Swap by swap: a minibinder on a bacterial response regulator

The target is a two-component system response regulator from Candidatus Omnitrophica, perhaps one domain of it: MTDKKRILIVEDEKAMVDMLTIRLAKDGNYEIISAYDGQEGLQMAQKQNPDLIILDLMLPKLDGYKVCRMLKFSDIHKNIPIIIYSARTQEHDKKLAQECGADAYIPKTLGQSVLVDKIKKILSS
The starting binder is a 90-residue minibinder: QRRRRRIDFVIYDDGTIKFFNSRLSPLSLTLRILRSLIDGDLGFDDDDLDKLQYLVILAKEGGKSPDEIMKELSDFLRKWYERRRRRRRR

Predicted starting complex, target first:
């Protein structure tokens, strides 16, 4: 409990979750928890209080922008860092990520190394 | 006893690749192959994971034709297979 950082991955494609989990296991000693739709992601963020959330935008049931906004409107959960990790790369999508209060926006097309580096910077407190 | 794996493709010793289920979309085939390789613990490096992630994105978003996606998947599998053979010999 005291020395392992908990990362929540919210992503509807299980293969993507598995690939990220494999990559993160190489990079550090993390506890990975996963949600496969936006509603599950929101509930797990609230109940499990992760140290960081990796959040896809295109999610079933509750889209990722809405998940981000709902967490950032919460006095209890607003300080949980949220990285939006998305295949969407338009400027409109980047603006929406900023407006929902995300701490970072990383296109999936840049590869997993950019994401891993950002996770390390955020969690190295 | 050794665990048997069912996969949707075969790589022959000469590097040729045969896909067994042409009815599947490029996305479905890519995901099934990825699942099979992950479950088999076949030794992906970081570049392999980045390429596979990219192929899944292309297949889901439709940015390239099915034939182009299948060509990139075949190229990935061929290069991955050749690297594994060289590592075993060295």
């Amino acid at each position: 409990m005291t020395d392992k950082k908990r990362i929540l991955i919210v992503e509807d494609e299980k293969a993507m979750v598995d690939m990220l989990t494999i990559r993160l296991a190489k990079d550090g000693n993390y506890e990975i928890i996963s949600a496969y739709d936006g509603q599950e992601g929101l509930q797990m963020a609230q109940k499990q209080n992760p140290d960081l959330i990796i959040l896809d935008l295109m999610l079933p049931k509750l889209d990722g922008y809405k998940v981000c906004r709902m967490l950032k409107f919460s006095d209890i959960h607003k300080n949980i860092p949220i990285i939006i990790y998305s295949a969407r790369t338009q400027e409109h999508d980047k603006k929406l990520a900023q407006e929902c209060g995300a701490d970072a926006y990383i296109p999936k097309t840049l590869g997993q190394s950019v994401l891993v580096d950002k996770i390390k910077k955020i969690l190295s407190s | 006893q050794r665990r048997r794996r069912r996969i949707d493709f075969v790589i022959y010793d000469d590097g040729t690749i045969k896909f067994f289920n042409s009815r599947l979309s490029p996305l479905s085939l890519t995901l099934r192959i990825l699942r099979s390789l992950i479950d088999g613990d076949l030794g992906f490096d970081d570049d392999d994971l980045d390429k596979l992630q990219y192929l899944v994105i292309l297949a889901k978003e439709g940015g390239k034709s099915p034939d182009e996606i299948m060509k990139e998947l075949s190229d990935f599998l061929r290069k991955w297979y050749e690297r594994r053979r060289r590592r075993r010999r060295r």

Response regulators are the receiving half of a common bacterial signaling system. The binder sits on a surface built from one helix of the target, with Ala15, Met16, Met19, Ile22 and Arg23, and a neighboring patch of Tyr85, Ala87 and Lys108 to Ser113. It is a mix of greasy side chains, positive charges and exposed backbone. Two binder helices cover it. In helix 1, Leu31, Leu34, Arg35 and Ile38 face the target; in helix 2, Asp46, Leu49, Asp50, Gln53, Val56, Ile57 and Lys60 do. Everything here, structures and outcomes alike, is computed, and no experiment has tested it. Each candidate is compared with the incumbent, the best design so far.

The opening candidate combines L34I, F44V, V56L and I57K. In the incumbent, Leu34 lies against the target's Met19, Val56 against Met16, and Ile57 against Ala87 and Lys108, while Phe44, in the loop, hydrogen-bonds to Lys26 through its backbone. How would you categorize the set: affinity-enhancing, affinity-reducing or affinity-neutral? Affinity-reducing, by prediction, so the incumbent stays. The model finds no binding arrangement it trusts. One likely factor is I57K, which puts a positive charge near the target's Lys108.

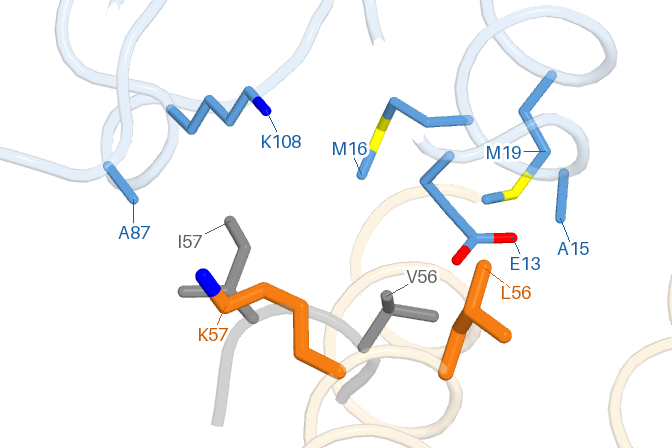
V56L and I57K beside the target's Met16, Ala87 and Lys108, with old side chains gray, new ones orange and target residues blue. Dashes in these pictures mark polar contacts in a single prediction; the text counts only contacts that most of the models share.

Now take L34I, I38V, Q53S and I57K together. Leu34 and Ile57 touch what they did before, and Ile38 rests on the target's Ile22. Gln53, mid-helix 2, nestles against Met16 and Tyr85 and hydrogen-bonds to Tyr85, Gln112 and the backbone of Lys108. Does this variant gain or lose affinity for the target? It is predicted to lose affinity, and the incumbent stays. Again the pose is unreliable. Serine is much shorter than glutamine and probably can't span the same partners, though the other swaps may contribute.

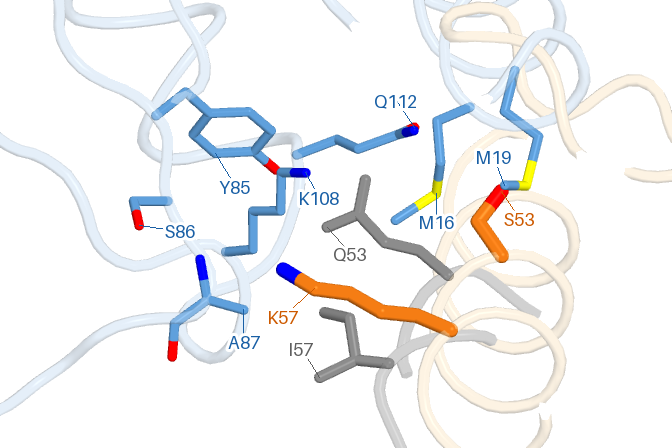
Q53S and I57K, laid onto the earlier design's pose, near the target's Met16, Tyr85, Lys108 and Gln112.

D46A is a single swap at the start of helix 2. Asp46 lies against the target's Arg23 and forms salt bridges with Arg23 and Lys26. Is losing that charge harmful or helpful to the complex? Helpful, the model predicts, and D46A joins the incumbent. Ala46 still touches Arg23, but the salt bridges are gone. The contacts don't explain the gain; on their own they would suggest the opposite.

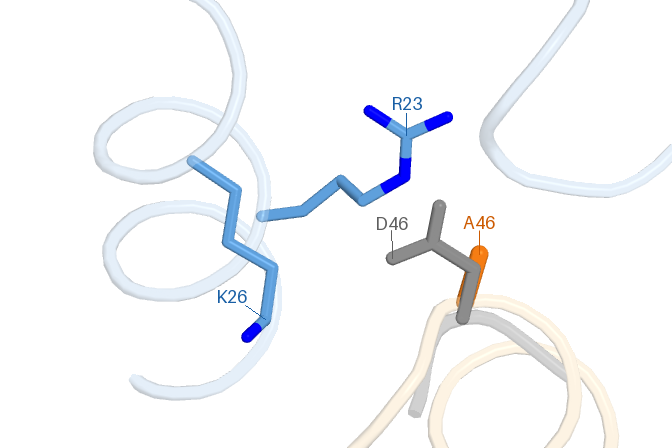
D46A beside the target's Arg23 and Lys26.

Next come L31A, L52V, Q53L and V56E. Leu31 leans on the target's Glu13, Leu52 only grazes Met19, and Val56 covers Met16. Gln53 keeps its hydrogen bonds and now also reaches Met19 and Gln112. Does the set help, hurt or do nothing? It hurts, with a large predicted drop, and the incumbent is unchanged. No dependable pose emerges. Leucine can't form glutamine's side-chain hydrogen bonds, which may be part of the problem, but four swaps came at once.

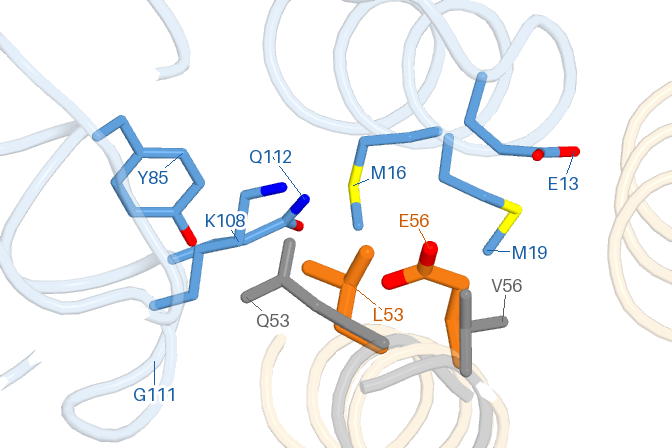
Q53L and V56E near the target's Met16, Met19, Tyr85, Lys108 and Gln112.

Q53H tests that glutamine alone, with the same contacts at stake. If it were adopted, would it be worth keeping for binding? No, binding is predicted to decline steeply, so Gln53 stays. The model can't place this variant with confidence. Histidine can hydrogen-bond too, so polarity alone doesn't seem to be enough; its ring probably makes a poor stand-in for glutamine's flexible chain.

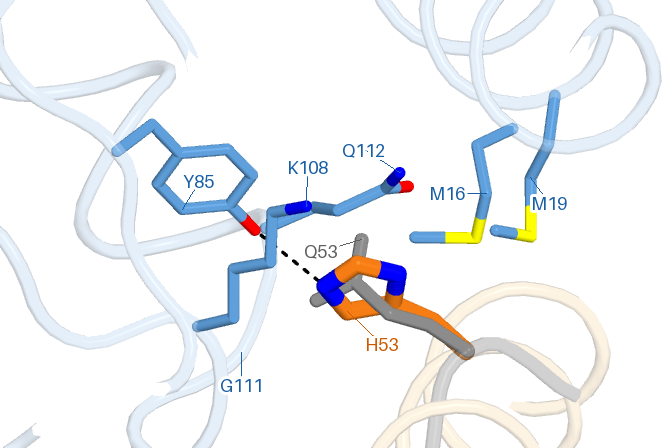
Q53H beside the target's Met16, Met19, Tyr85, Lys108 and Gln112.

D50L and Q53Y change neighbors in helix 2. Asp50's side chain hydrogen-bonds to the backbone of the target's Gln112, and Gln53 holds the network already described. Is this pair likely to hurt the interaction? Yes, it likely hurts it badly, by the model's estimate, and the incumbent holds. The predicted pose is not trustworthy. Leucine can't make Asp50's hydrogen bond, a plausible cause, though the two swaps can't be separated.

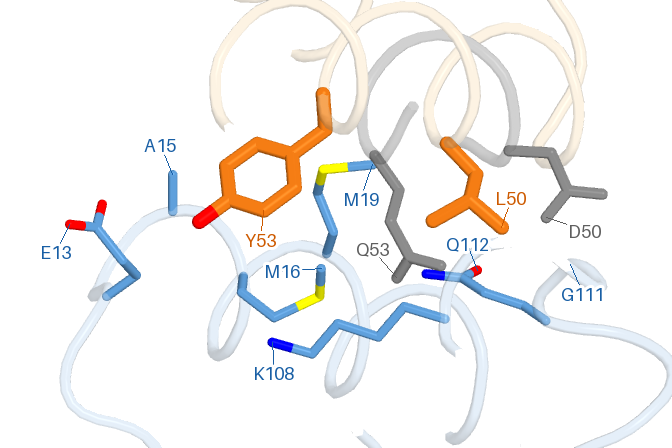
D50L and Q53Y near the target's Met16, Met19, Lys108, Gly111 and Gln112.

L31I, D50W, I57Y and E61K come as a group. Leu31 sits on the target's Glu13, Asp50 bonds to the Gln112 backbone, Ile57 covers Ala87 and Lys108, and Glu61 touches Ala87. Affinity-enhancing, affinity-reducing or affinity-neutral? Strongly affinity-reducing, according to the prediction; nothing is carried forward. The pose again lacks confidence. Tryptophan is far bulkier than aspartate and has no negative charge, which may hurt at position 50, but no one swap can be blamed.

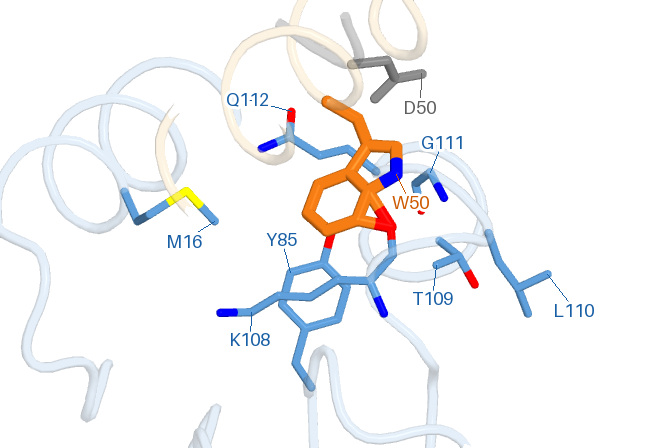
D50W near the target's Tyr85, Lys108, Gly111 and Gln112.

L27F and S28R sit early in helix 1, where neither Leu27 nor Ser28 has a lasting contact with the target. Does the pair gain or lose affinity? It gains, by a large predicted margin, and becomes the incumbent. Phe27 and Arg28 don't hold onto the target either. Instead, the interface shifts: Ile38 moves from the target's Ile22 to Met19, Lys60 settles against Glu13, and Leu34 lets go of Ala15 and Met19. The contacts don't explain so large a gain.

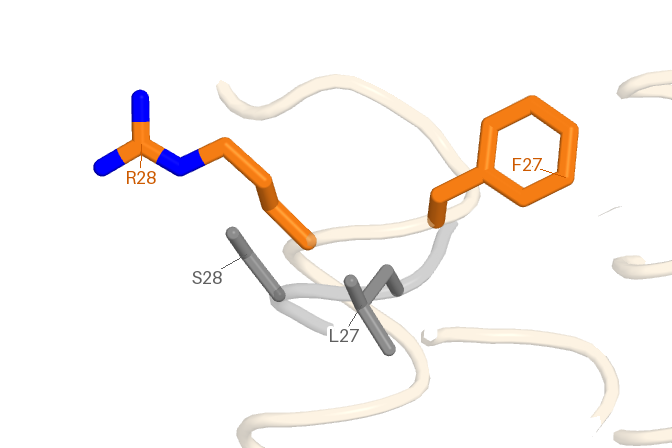
L27F and S28R, with the old binder laid onto the new pose and no target residue close enough to be drawn.

L31A and I38T both fall in helix 1. Leu31 now has no stable contact, while Ile38 rests on the target's Ala15 and Met19. Is the pair harmful or helpful to the complex? Harmful, and severely so in the prediction; the incumbent remains. The model doesn't commit to a pose. With two swaps and no reliable contacts, the cause stays open.

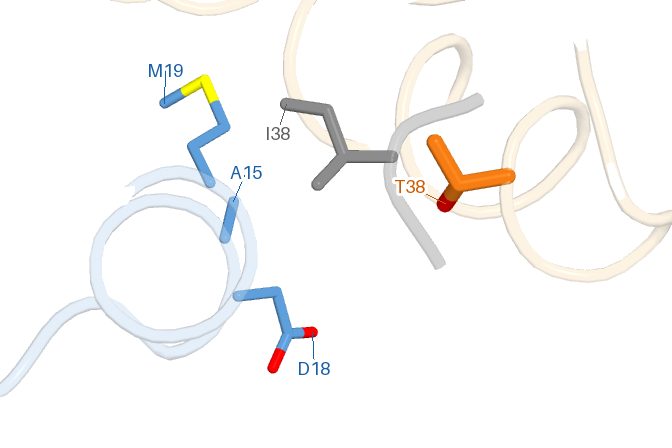
I38T, laid onto the earlier design's pose, near the target's Ala15, Asp18 and Met19.

F44V, L49S, K60W and E61L spread across the loop and helix 2. Phe44 offers its backbone to the target's Lys26, Leu49 fills in against Met19, Ile22 and Arg23, Lys60 forms a salt bridge with Glu13, and Glu61 skims Ala87. Does this help, hurt or leave things neutral? It hurts, with a large predicted loss, and the incumbent stands. No firm pose results. Serine at 49 gives up greasy bulk beside Met19 and Ile22, a likely contributor among four.

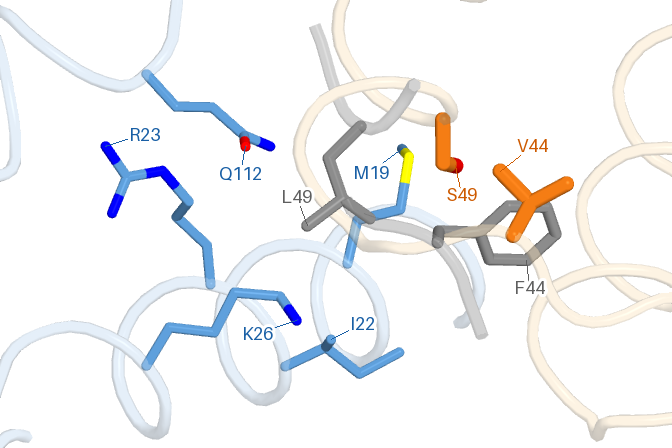
F44V and L49S, laid onto the earlier design's pose, near the target's Met19, Ile22, Arg23 and Lys26.

L31A returns, this time with I57L. Leu31 has no steady partner, and Ile57 lies over the target's Met16 and Lys108. Would the pair be worth keeping for binding? No, binding is predicted to fall sharply, and neither swap is kept. Leu57 makes the same contacts as Ile57, and Ala31 just reaches Ala15. Lys60 gains a salt bridge with Asp12, but Arg35 loses its own with Glu13, which may account for some of the drop.

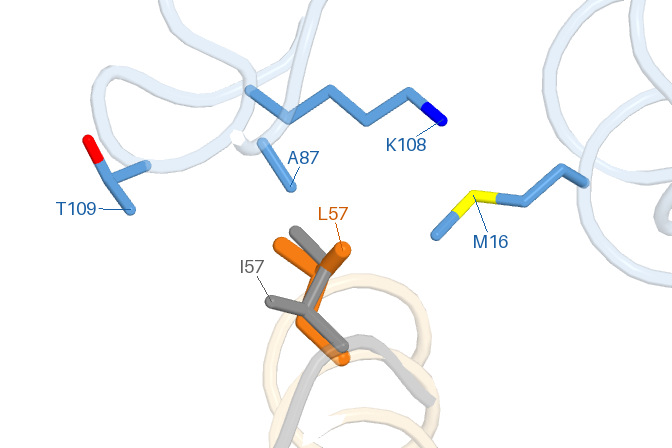
I57L beside the target's Met16, Ala87, Lys108 and Thr109.

I57L alone is the natural comparison, with the same contacts to Met16 and Lys108 at stake. Is it likely to hurt the interaction? No, the interaction is predicted to stay about the same, and the incumbent keeps Ile57. Leu57 touches the same two target residues, as expected from side chains of equal size and similar greasiness. The previous drop therefore points to L31A, or to the combination.

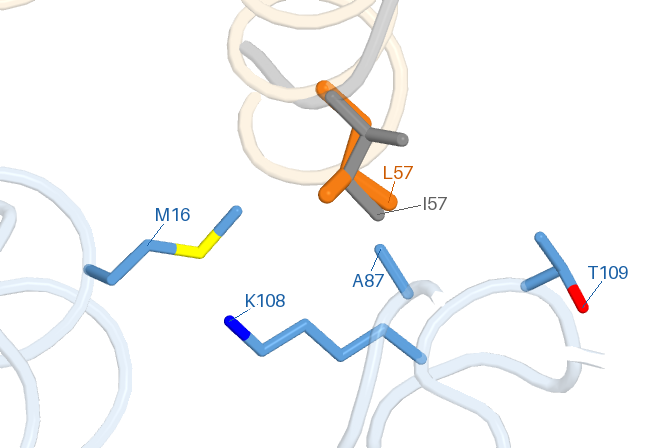
I57L on its own, near the target's Met16, Ala87, Lys108 and Thr109.

I38Y puts an aromatic ring in helix 1, where Ile38 rests on the target's Ala15 and Met19. Affinity-enhancing, affinity-reducing or affinity-neutral? Affinity-reducing, with a large predicted effect, so Ile38 stays. The model no longer gives a pose to rely on. Tyrosine's larger side chain probably crowds this spot.

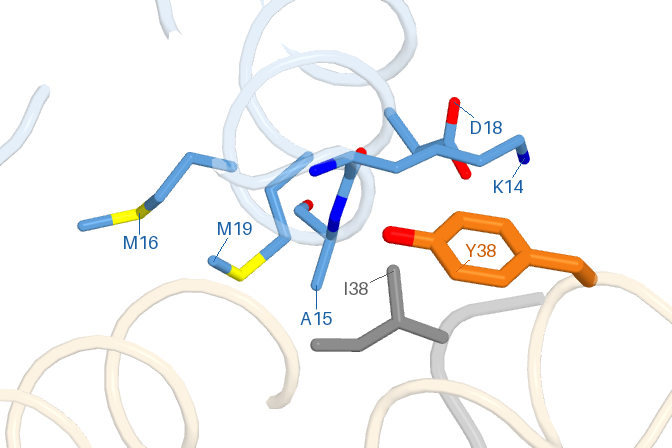
I38Y, laid onto the earlier design's pose, near the target's Ala15, Asp18 and Met19.

L34I and I38T are paired next. Leu34 has no steady contact; Ile38 still covers Ala15 and Met19. Does the variant gain or lose affinity? It loses a great deal, the model predicts, and the incumbent stays. Ile34 picks up Ala15 and Met19, Thr38 turns to Ile22, and Leu52 gains Met19. Against that, Gln53 and Val56 let go of Met19, and Arg35 loses its salt bridge with Glu13. Those losses may outweigh the gains.

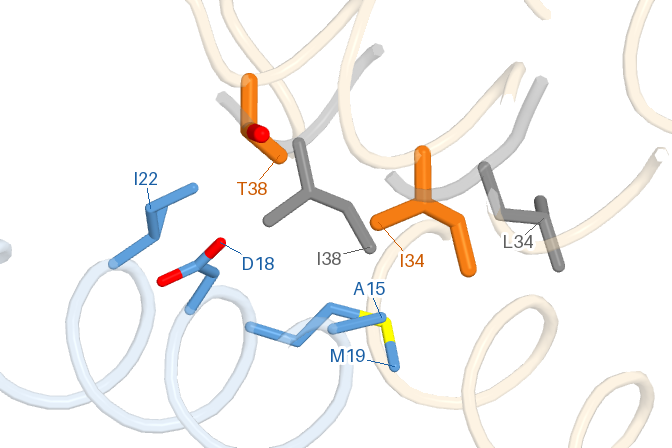
L34I and I38T, with the old binder laid onto the new pose, near the target's Ala15, Met19 and Ile22.

The same L34I and I38T now come with D50E and I57L. Asp50 hydrogen-bonds to the Gln112 backbone, Ile57 lies on Met16 and Lys108, and the helix 1 contacts are as before. Is the foursome harmful or helpful? Helpful, by prediction, and all four swaps enter the incumbent. Glu50 forms a salt bridge with the target's Arg23, lies against Gly111 and Gln112, and bonds to the backbone of Gln112 and Ser113. Thr38 keeps Met19, Ile34 only brushes Ala15, Leu57 shifts to Lys108 and Thr109, and Leu49's backbone bonds to Gln112. Glutamate's extra length probably helps it reach more partners, but D50E is never tried alone.

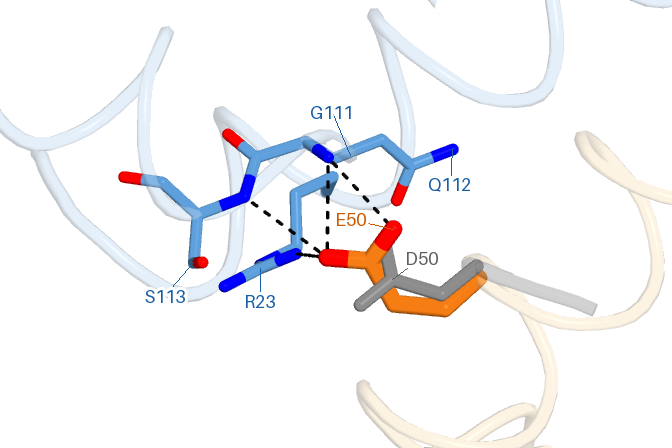
D50E near the target's Arg23, Gly111, Gln112 and Ser113.

L31A is now tried by itself; Leu31 makes only slight contact with the target's Glu13. Does it help, hurt or do nothing? It hurts, with a large predicted drop, so Leu31 stays. Ala31 makes equally slight contact with Ala15. Around it, Phe27 meets Glu13, Ile34 meets Met19 and Arg35 switches its salt bridge from Glu13 to Asp18, while Thr38 loses Met19 and Asp39 loses Lys14. Leu31's own contacts are too small to explain the drop; the smaller side chain may unsettle how helix 1 sits.

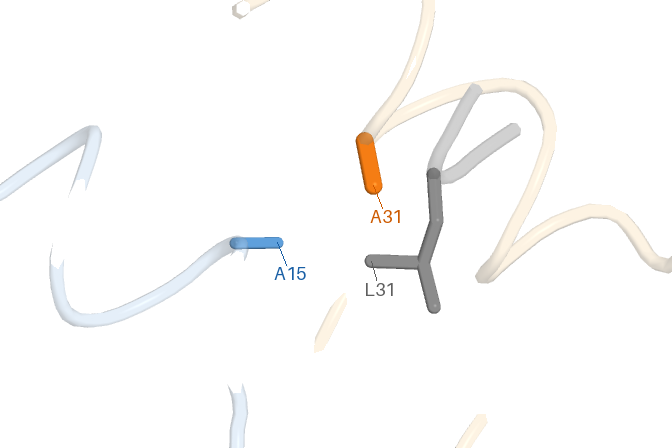
L31A, with the old binder laid onto the new pose, near the target's Ala15.

The overall best is therefore the incumbent carrying D46A, L27F, S28R, L34I, I38T, D50E and I57L, predicted to be far better than the start: QRRRRRIDFVIYDDGTIKFFNSRLSPFRLTLRIIRSLTDGDLGFDADDLEKLQYLVLLAKEGGKSPDEIMKELSDFLRKWYERRRRRRRR

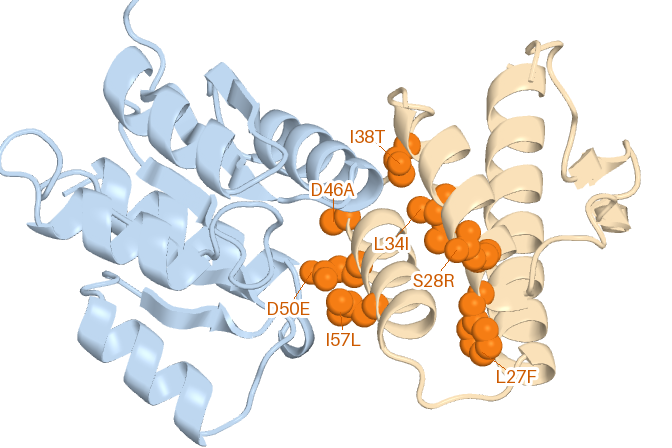
The whole final complex, with the target pale blue, the binder pale orange, and side chains that differ from the start shown as orange spheres.

What does this target want from a binder? The predictions favor a helix 2 that carries most of the interface. Position 53 wants glutamine: histidine fails alone, and serine, leucine and tyrosine appear only in losing sets. Position 50 favors an acid that can reach the target's backbone around Gln112, with glutamate also pairing with Arg23; leucine and tungsten-sized bulk such as tryptophan appear only in losing sets. Positions 49, 56 and 57 favor greasy, uncharged side chains over Met16, Met19 and the Lys108 region. Isoleucine and leucine are interchangeable at 57 when tested alone, while lysine and tyrosine there come only in losing company. Lys60 is best left to pair with Glu13.

In helix 1, keep Leu31, since alanine loses every time, including alone. Avoid tyrosine at 38; threonine there depends on its companions. Arg35 is worth keeping for its salt bridge with Glu13. Two gains warn against reading contacts too literally: D46A gives up salt bridges, and L27F with S28R never holds the target, yet both are predicted to help.